# An antibody Fv against a Cryobacterium winged helix-turn-helix domain-containing protein

Target sequence: MFSLAGAQTTLPPSSLTLLRVLLAAGGTVTSRASLTATLPEMQDDHAVDVAISRLRQALPEPGLVATVIKRGYRIDV

Starting heavy (HC) and light (LC) chains, each numbered sequentially: VH: QVQLLESGAELARPGASVKLSCKASGYTFTNSEIQWVRQRPGQGLEWIGAIFTDVGSARYSQKFKGKATLTADTSSSTASMQLSSLASEDSAVYYCARGDDEDDYWGQGTSVTVSS VL: DIQMTQSPSSLSASLGGKVTITCKANQDIEKELAWYQHKPGKGPRLLIYYADYLDSGISSRFSGSGSGRDYSFSISNLEPEDAATYYCLQSLGKPWTFGGGTKLEIK

A model of the two together, with the target as the first chain:
């Protein structure tokens, strides 16, 4: 188990928002549509992609943010 | 339209290495995870590993640690798998696949034949 | 690792008929199970995800069901193009694991 505290201090607002949503889901899957709805400053359908990429870049283990094929994303807890 | 184009068939000697490529087009390469799967003759599908193309971080099935090395080159939109210390059991068709939250696409497969 | 036991390994059926294939996991996989169709010379094709959701563009002749450790896949009104090998795949945990496959012949 690793700490997310350092990642939170270096993340852009959109990546931090996604992280908070994924953590609140407690390891359950969150759809792209749900994640997009939490990103009010972005209307580009790629905003989730950029935010996920930046979140993975900041994490000691990028695989903690898992892509669930055809369904969305989750935190691998 | 999304395409994953895999490199051509490989014929190799035991002990050699080969590098298979998977060139992506029709989507943003840096926002995906590329899966690698093989099928040995007369057998089923086996998951080898996956790579996050944006960070270059890879994960492997335990069976393939030390055998397979996954890389990604974002400038050419190409994922690659190097297979080392080839043996006859490595003869198979190797697939790359893009699995993401919206889509599931597969390459056509690359045949690798290891012969003495 | 999660193990998938797929049955039967081969199957022969008539046009217009129906077949059912099963996969059993050695632990609860929480419906994170997909069904793929694989034909020689082509990459596998996703048919069903999350145990029972039909992928976009896939005929409703294909269906899936199940939960926990026990999952089923069916093809109704069989057509000649359904001749293929079918695989389940669990994606709850890495390494991802496939069932052993079911080769379907149409007579």
């Amino acid at each position: 188990m690793f700490s997310l505290a350092g990642a939170q201090t270096t993340l852009p607002p959109s990546s931090l928002t996604l992280l908070r949503v994924l953590l609140a889901a407690g390891g359950t899957v969150t759809s792209r549509a749900s994640l997009t709805a939490t990103l009010p400053e972005m209307q580009d359908d790629h905003a989730v992609d950029v935010a996920i990429s930046r979140l993975r870049q900041a994490l000691p283990e990028p695989g903690l943010v898992a892509t669930v094929i055809k369904r969305g994303y989750r935190i691998d807890v | 339209q999304v395409q994953l184009l895999e490199s051509g068939a490989e014929l190799a000697r035991p002990g050699a290495s080969v590098k298979l490529s998977c060139k992506a087009s029709g989507y943003t390469f840096t926002n995906s995870e590329i899966q690698w799967v093989r099928q040995r003759p007369g057998q089923g599908l086996e998951w080898i590993g996956a790579i996050f193309t944006d960070v270059g971080s890879a994960r492997y099935s335990q069976k393939f640690k030390g055998k397979a090395t996954l890389t990604a080159d974002t400038s050419s939109s190409t994922a690659s798998m190097q297979l080392s210390s080839l043996a006859s059991e490595d003869s198979a068709v190797y697939y790359c696949a893009r699995g993401d939250d919206e889509d599931d696409y597969w390459g056509q497969g690359t045949s690798v034949t290891v012969s003495s | 690792d999660i193990q998938m036991t797929q049955s039967p390994s081969s199957l022969s059926a008539s046009l217009g008929g129906k077949v059912t294939i099963t996969c059993k996991a050695n632990q609860d996989i929480e419906k994170e199970l997909a069904w793929y169709q694989h034909k020689p010379g082509k990459g596998p094709r996703l048919l069903i995800y999350y145990a029972d959701y039909l992928d976009s563009g896939i005929s409703s002749r294909f269906s899936g069901s199940g939960s926990g450790r026990d999952y089923s896949f069916s093809i109704s009104n069989l057509e000649p193009e359904d001749a293929a090998t079918y695989y389940c795949l669990q994606s709850l945990g890495k390494p991802w694991t496939f069932g052993g496959g079911t080769k379907l012949e149409i007579k």

Nothing here is measured; every structure and outcome is a computed prediction.

## The HC CDR-H2 and CDR-H3 loops

Which is predicted to bind more tightly, the HC R59K variant or the starting design?

Result: The starting design, by far. HC R59, in CDR-H2, only grazes target E61 and G63, yet with lysine no reliable complex emerges. Charge is preserved, and such faint contacts do not explain the loss.

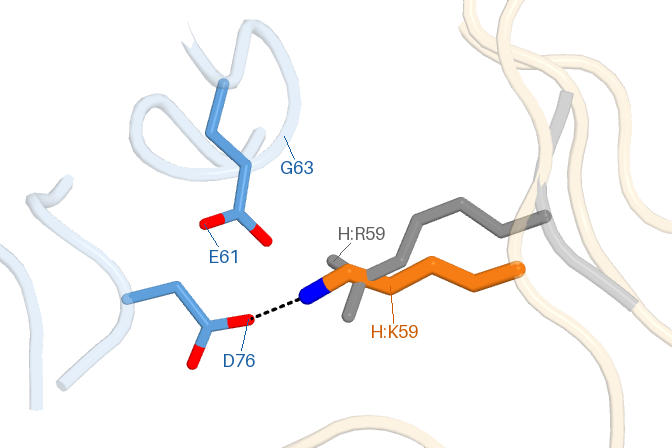
HC R59K near target E61, G63 and D76, with the old side chain gray, the new one orange and the target blue. These views use one predicted model apiece and draw its polar contacts as dashes; the text goes by what most predictions agree on, which may be fewer bonds.

Does HC D100S weaken or strengthen the predicted grip?

Result: It strengthens it greatly and becomes the incumbent. Either CDR-H3 residue makes a backbone hydrogen bond with target K70, while HC V55 loses touch with target P62. The contacts do not explain the gain; perhaps serine avoids the cost of burying an unpaired charge.

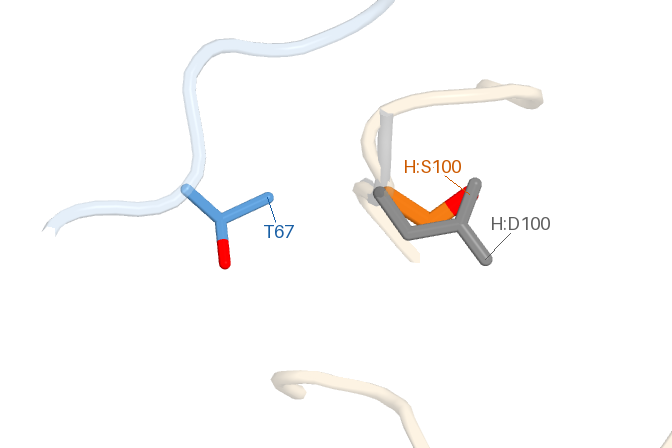
HC D100S near target T67.

After HC D101E, is the binder expected to attach better?

Result: No, far less well. Glutamate keeps this CDR-H3 position's salt bridge to target R32, backbone bonds to K70 and R71, and packing against G72 and Y73. It loses the hydrogen bond to Y73 and approaches the negative target D49. The longer side chain probably misplaces the carboxylate.

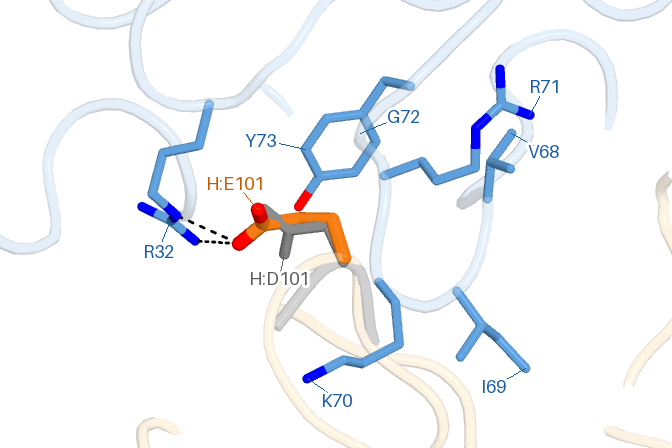
HC D101E with target R32 and V68 through Y73.

## The LC loops and CDR-H3

Would LC L92Y compromise the modelled hold?

Result: No, the hold tightens, and this variant becomes the incumbent. In CDR-L3, tyrosine keeps the backbone hydrogen bond to target R74 and adds packing against it, plausibly because a flat ring suits arginine. LC E32 and LC Y50 also reach target V68, although two CDR-H3 hydrogen bonds to target K70 disappear.

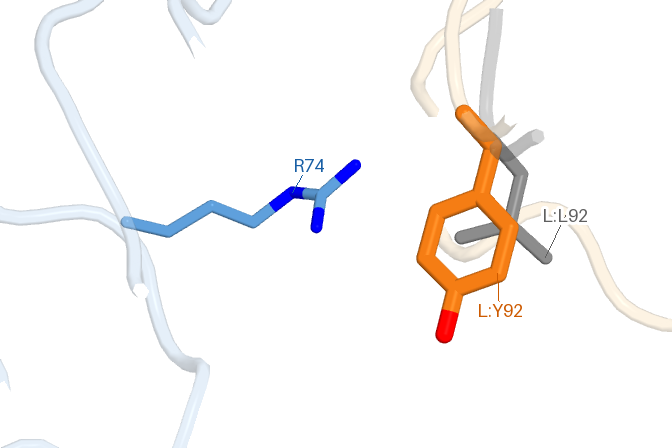
LC L92Y with target R74.

Would LC S91A make a better binder?

Result: Probably not; it is predicted to be worse. This CDR-L3 serine brushes target I69 and R74, and alanine only R74. The salt bridge from HC R59 to target E61 and the LC packing on target V68 also vanish. The hydroxyl may help position the loop.

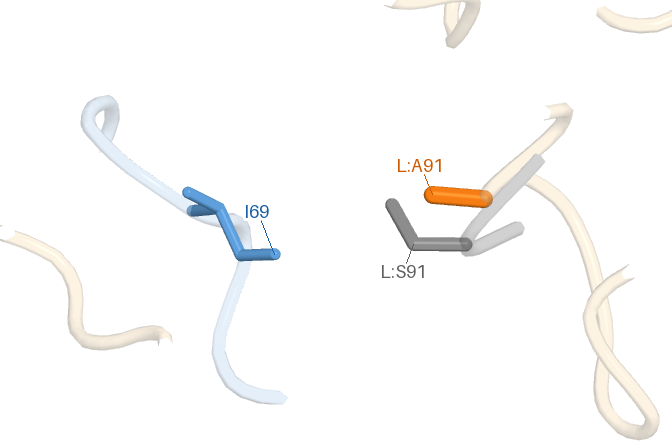
LC S91A near target I69.

With LC Y92 in place, which is predicted to bind more tightly, the HC D101E variant or the incumbent?

Result: The incumbent, by far. Glutamate again keeps the salt bridge to target R32 and loses the hydrogen bond to Y73. Here aspartate also lies near target D49, so geometry is a likelier explanation than repulsion alone.

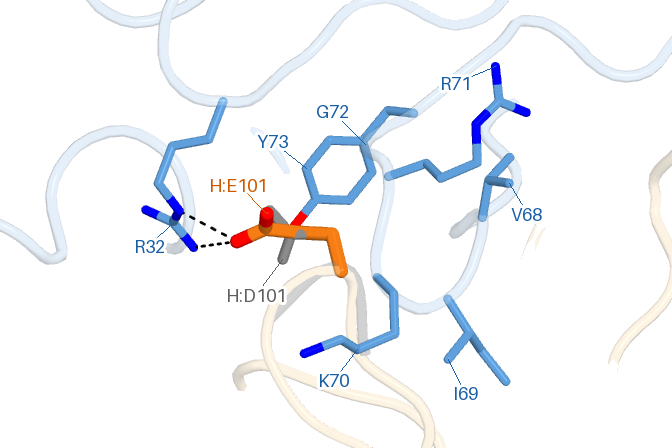
HC D101E with target R32 and V68 through Y73.

Does LC Y50Q weaken or strengthen the predicted grip?

Result: Neither, and the incumbent stays. The CDR-L2 tyrosine lies against target V68 and R71, while glutamine keeps only R71. This contact with V68 appears dispensable.

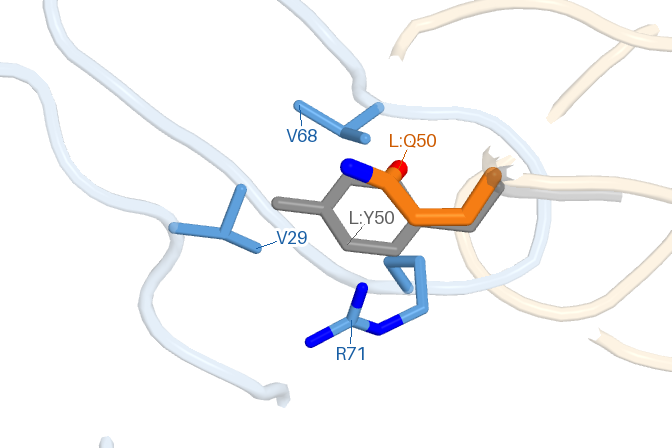
LC Y50Q with target V29, V68 and R71.

## Facing the target's helices and its K70–R71 segment

After HC N31T, HC F52V and HC D104Y together, is the binder expected to attach better?

Result: No, far less well. In CDR-H1, threonine loses asparagine's hydrogen bonds to target D49, R56 and Y73. In CDR-H2, valine still meets target R56 but no longer covers P62 and G63. The CDR-H3 tyrosine adds packing on target I69, evidently too little to compensate, though no single change can be blamed.

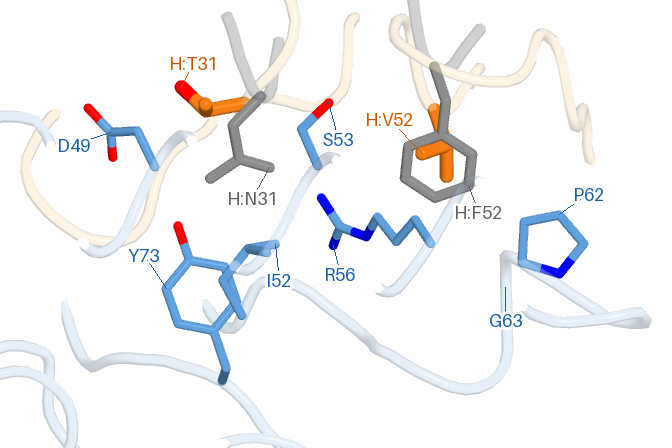
HC N31T and HC F52V with target D49, R56, P62, G63 and Y73.

Would HC V55Q, HC D101H and LC Y49D together compromise the modelled hold?

Result: Yes, severely, and no dependable complex forms. In the incumbent, HC V55 rests on target R56 and Q57, HC D101 pairs with target R32, and the framework's LC Y49 lies against target K70 and R71. Removing the acid or either packing group could contribute.

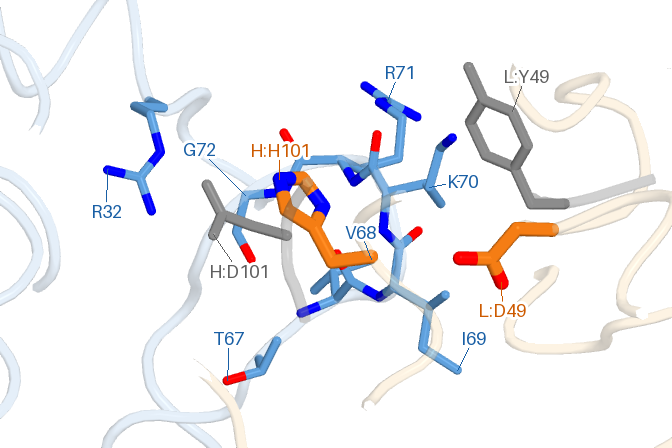
HC D101H and LC Y49D, laid onto the earlier design's pose, with target R32, K70 and R71.

Would HC D54Y make a better binder?

Result: Probably not; the prediction is about unchanged, so the incumbent stays. This CDR-H2 position trades a hydrogen bond to target S53 for packing on S53 and Q57. HC N31 loses its bonds to target R56 and Y73, so the new packing may merely offset the losses.

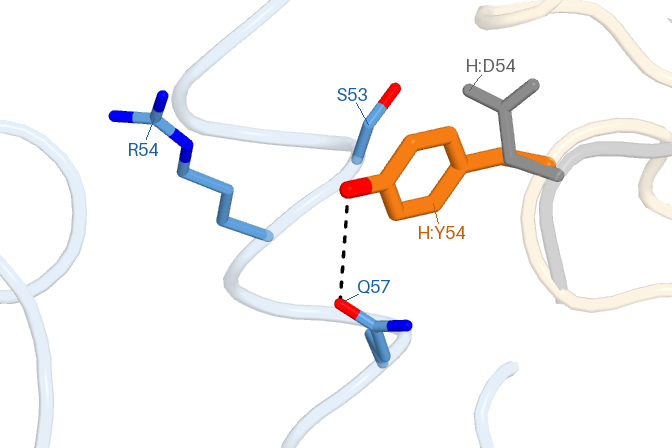
HC D54Y with target S53, R54 and Q57.

Which is predicted to bind more tightly, the incumbent or a variant with HC N31K, LC Y50L and LC Y92D?

Result: The incumbent, by far. Lysine gains a salt bridge to target D49 but gives up asparagine's hydrogen bonds. Leucine keeps target R71 and loses V68. Aspartate hardly reaches target R74, surrendering tyrosine's packing and backbone bond. Complementary charges seem insufficient, though the three effects cannot be separated.

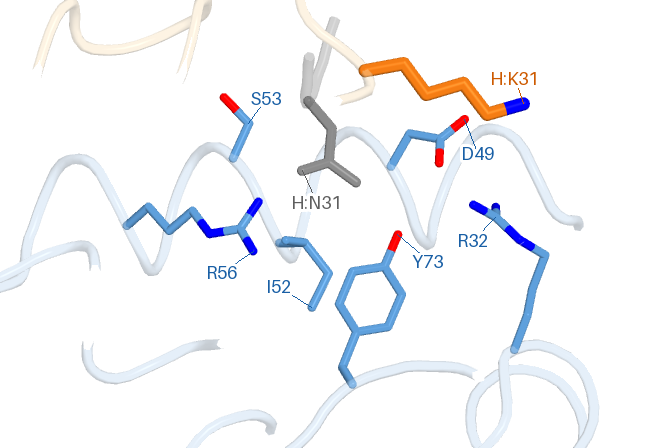
HC N31K with target D49, I52, R56 and Y73.

Does LC Y53N weaken or strengthen the predicted grip?

Result: It weakens it. The CDR-L2 tyrosine packs against target R71, whereas asparagine makes no lasting contact. It is probably too small to replace the ring beside that long arginine.

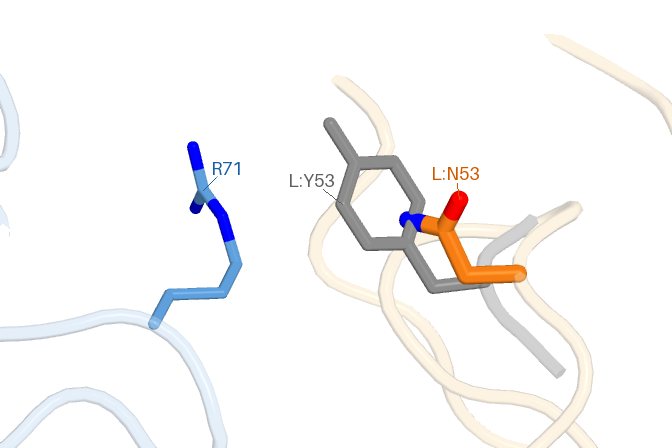
LC Y53N with target R71.

After HC D101S, is the binder expected to attach better?

Result: No, less well, though the drop is smaller than with glutamate. Serine hydrogen-bonds to target R32 and Y73 and keeps the packing, but cannot form a salt bridge. This suggests that the site favors both short reach and negative charge, which aspartate combines.

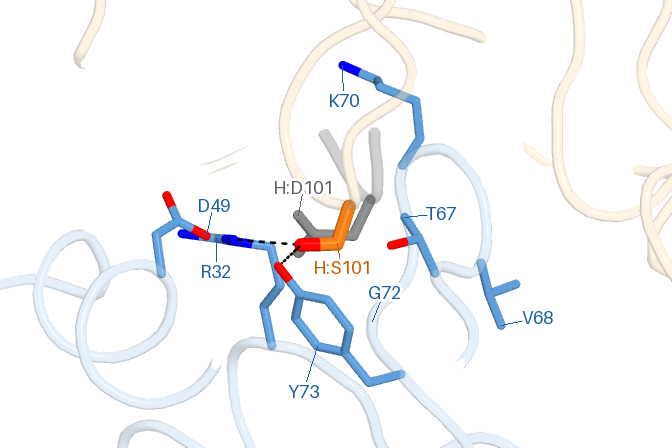
HC D101S with target R32, D49, K70, G72 and Y73.

Would HC F52Q, HC E102F and LC E32Y together compromise the modelled hold?

Result: Yes, severely, leaving no trustworthy binding geometry. The changes remove the ring covering target R56, P62 and G63, the CDR-H3 acid paired with target R32, and the CDR-L1 acid paired with target R74. Their individual costs are unknown.

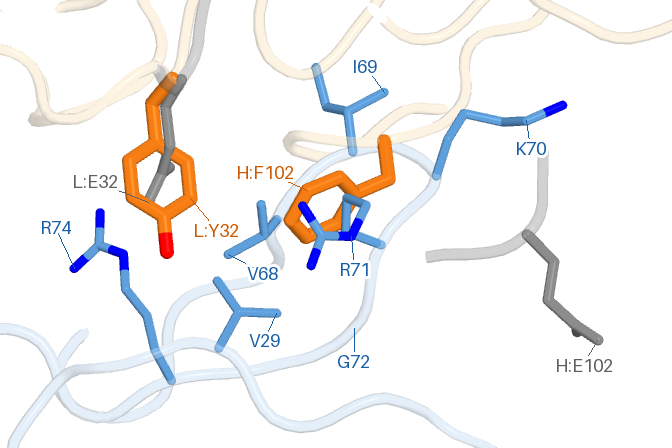
LC E32Y and HC E102F, laid onto the earlier design's pose, with target V68, K70, R71 and R74.

Would HC F52D, HC D101W and LC E32M together make a better binder?

Result: Probably not; the prediction is far worse, again without a reliable complex. The same ring disappears, along with salt bridges to target R32 and R74. Tryptophan may also be too bulky for aspartate's site, but this variant cannot isolate that effect.

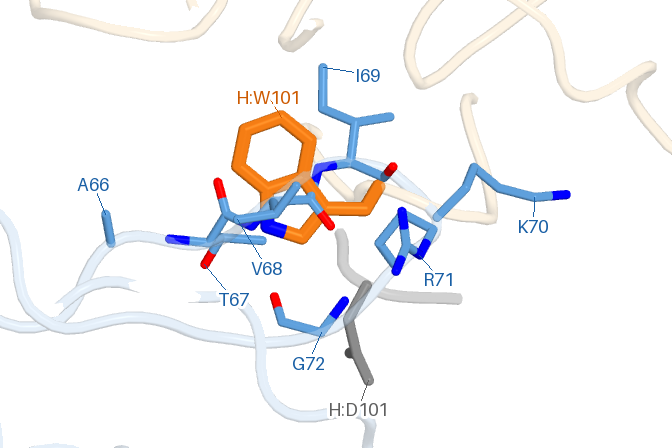
HC D101W, laid onto the earlier design's pose, with target A66 through G72.

Which is predicted to bind more tightly, the LC Y49I variant or the incumbent?

Result: The incumbent, by far. Isoleucine still touches target K70 and R71, so the contacts alone do not explain the drop. HC N31 loses some contacts, but the same losses were tolerated with HC D54Y. An aromatic face may suit these two basic side chains better than a branched aliphatic group.

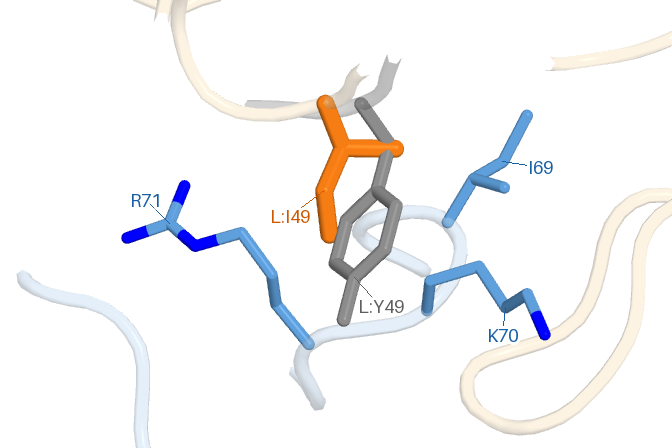
LC Y49I with target I69, K70 and R71.

## The HC loops around target I69 and R56

Do HC T28S, HC G99L and HC E102T together weaken or strengthen the predicted grip?

Result: They strengthen it, and this variant becomes the incumbent. In CDR-H3, leucine adds hydrophobic packing on target I69, which LC S91 now also contacts. Threonine still touches target R32, giving up a salt bridge but removing a negative charge near target D49. HC position 28, in CDR-H1, stays clear of the target. Better packing and less repulsion are both plausible, but no change is tested alone.

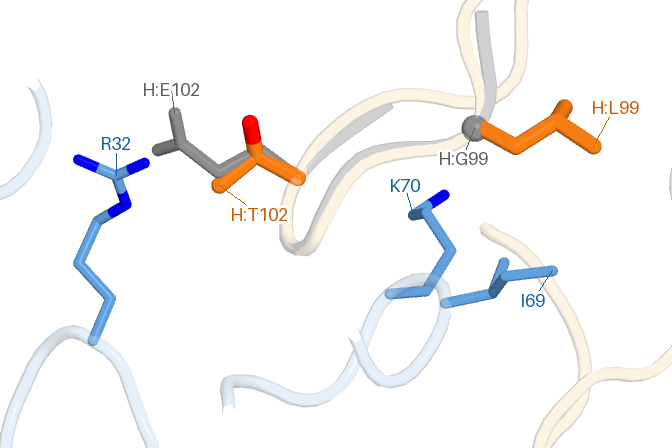
HC E102T and HC G99L with target R32, I69 and K70.

After HC F52Y, is the binder expected to attach better?

Result: No, about as before, and the incumbent stays. Tyrosine keeps the packing on target R56 and P62 but loses G63, while HC E33 gains a salt bridge to target R56 and a hydrogen bond to T67. Either ring seems adequate.

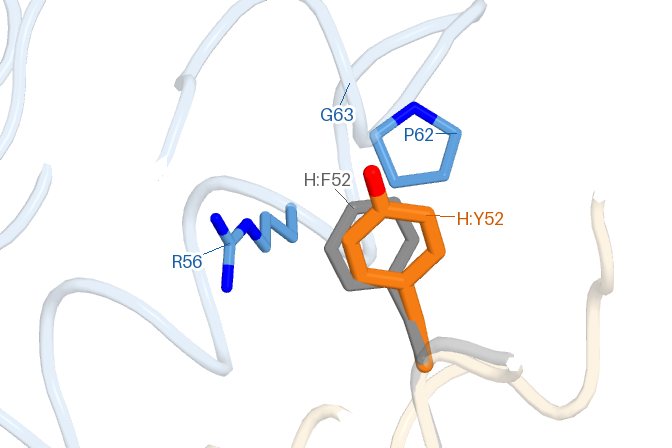
HC F52Y with target R56, P62 and G63.

## What this target wants from a binder

The best design carries HC T28S, HC G99L, HC D100S, HC E102T and LC L92Y, and is predicted to bind far better than the start.

Its sequence: VH: QVQLLESGAELARPGASVKLSCKASGYSFTNSEIQWVRQRPGQGLEWIGAIFTDVGSARYSQKFKGKATLTADTSSSTASMQLSSLASEDSAVYYCARLSDTDDYWGQGTSVTVSS VL: DIQMTQSPSSLSASLGGKVTITCKANQDIEKELAWYQHKPGKGPRLLIYYADYLDSGISSRFSGSGSGRDYSFSISNLEPEDAATYYCLQSYGKPWTFGGGTKLEIK

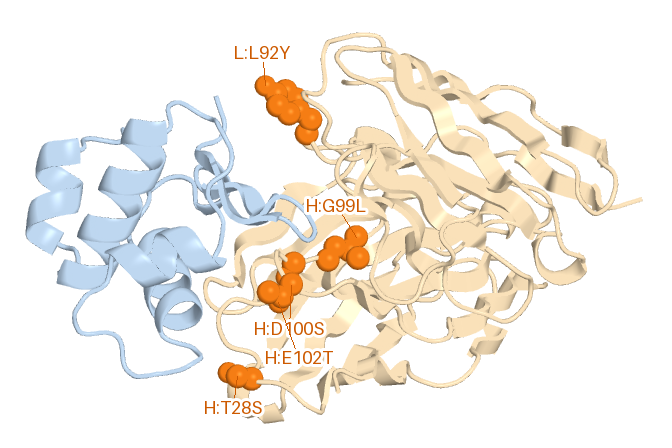
The whole final complex, with the target pale blue, the binder pale orange and side chains that differ from the start as orange spheres.

The predictions favor a CDR-H3 whose backbone pairs with target K70 and R71, with serine at HC 100 and aspartate at HC 101 to engage target R32 and Y73. Leucine at HC 99, against target I69, and threonine at HC 102 are supported only as part of a combination.

They also favor aromatic rings against the target's basic side chains: tyrosine at LC 49 for K70 and R71, at LC 53 for R71 and at LC 92 for R74, and phenylalanine or tyrosine at HC 52 for R56. The best model retains HC N31's hydrogen bonds and salt bridges from HC R59, LC E32 and LC D55 to target E61, R74 and K70, respectively. HC 54 tolerates tyrosine, and LC 50 tolerates glutamine.

The predictions argue against lengthening or neutralizing HC D101, replacing the rings at LC 49 and LC 53, or assuming that conservative changes such as HC R59K and LC S91A are harmless.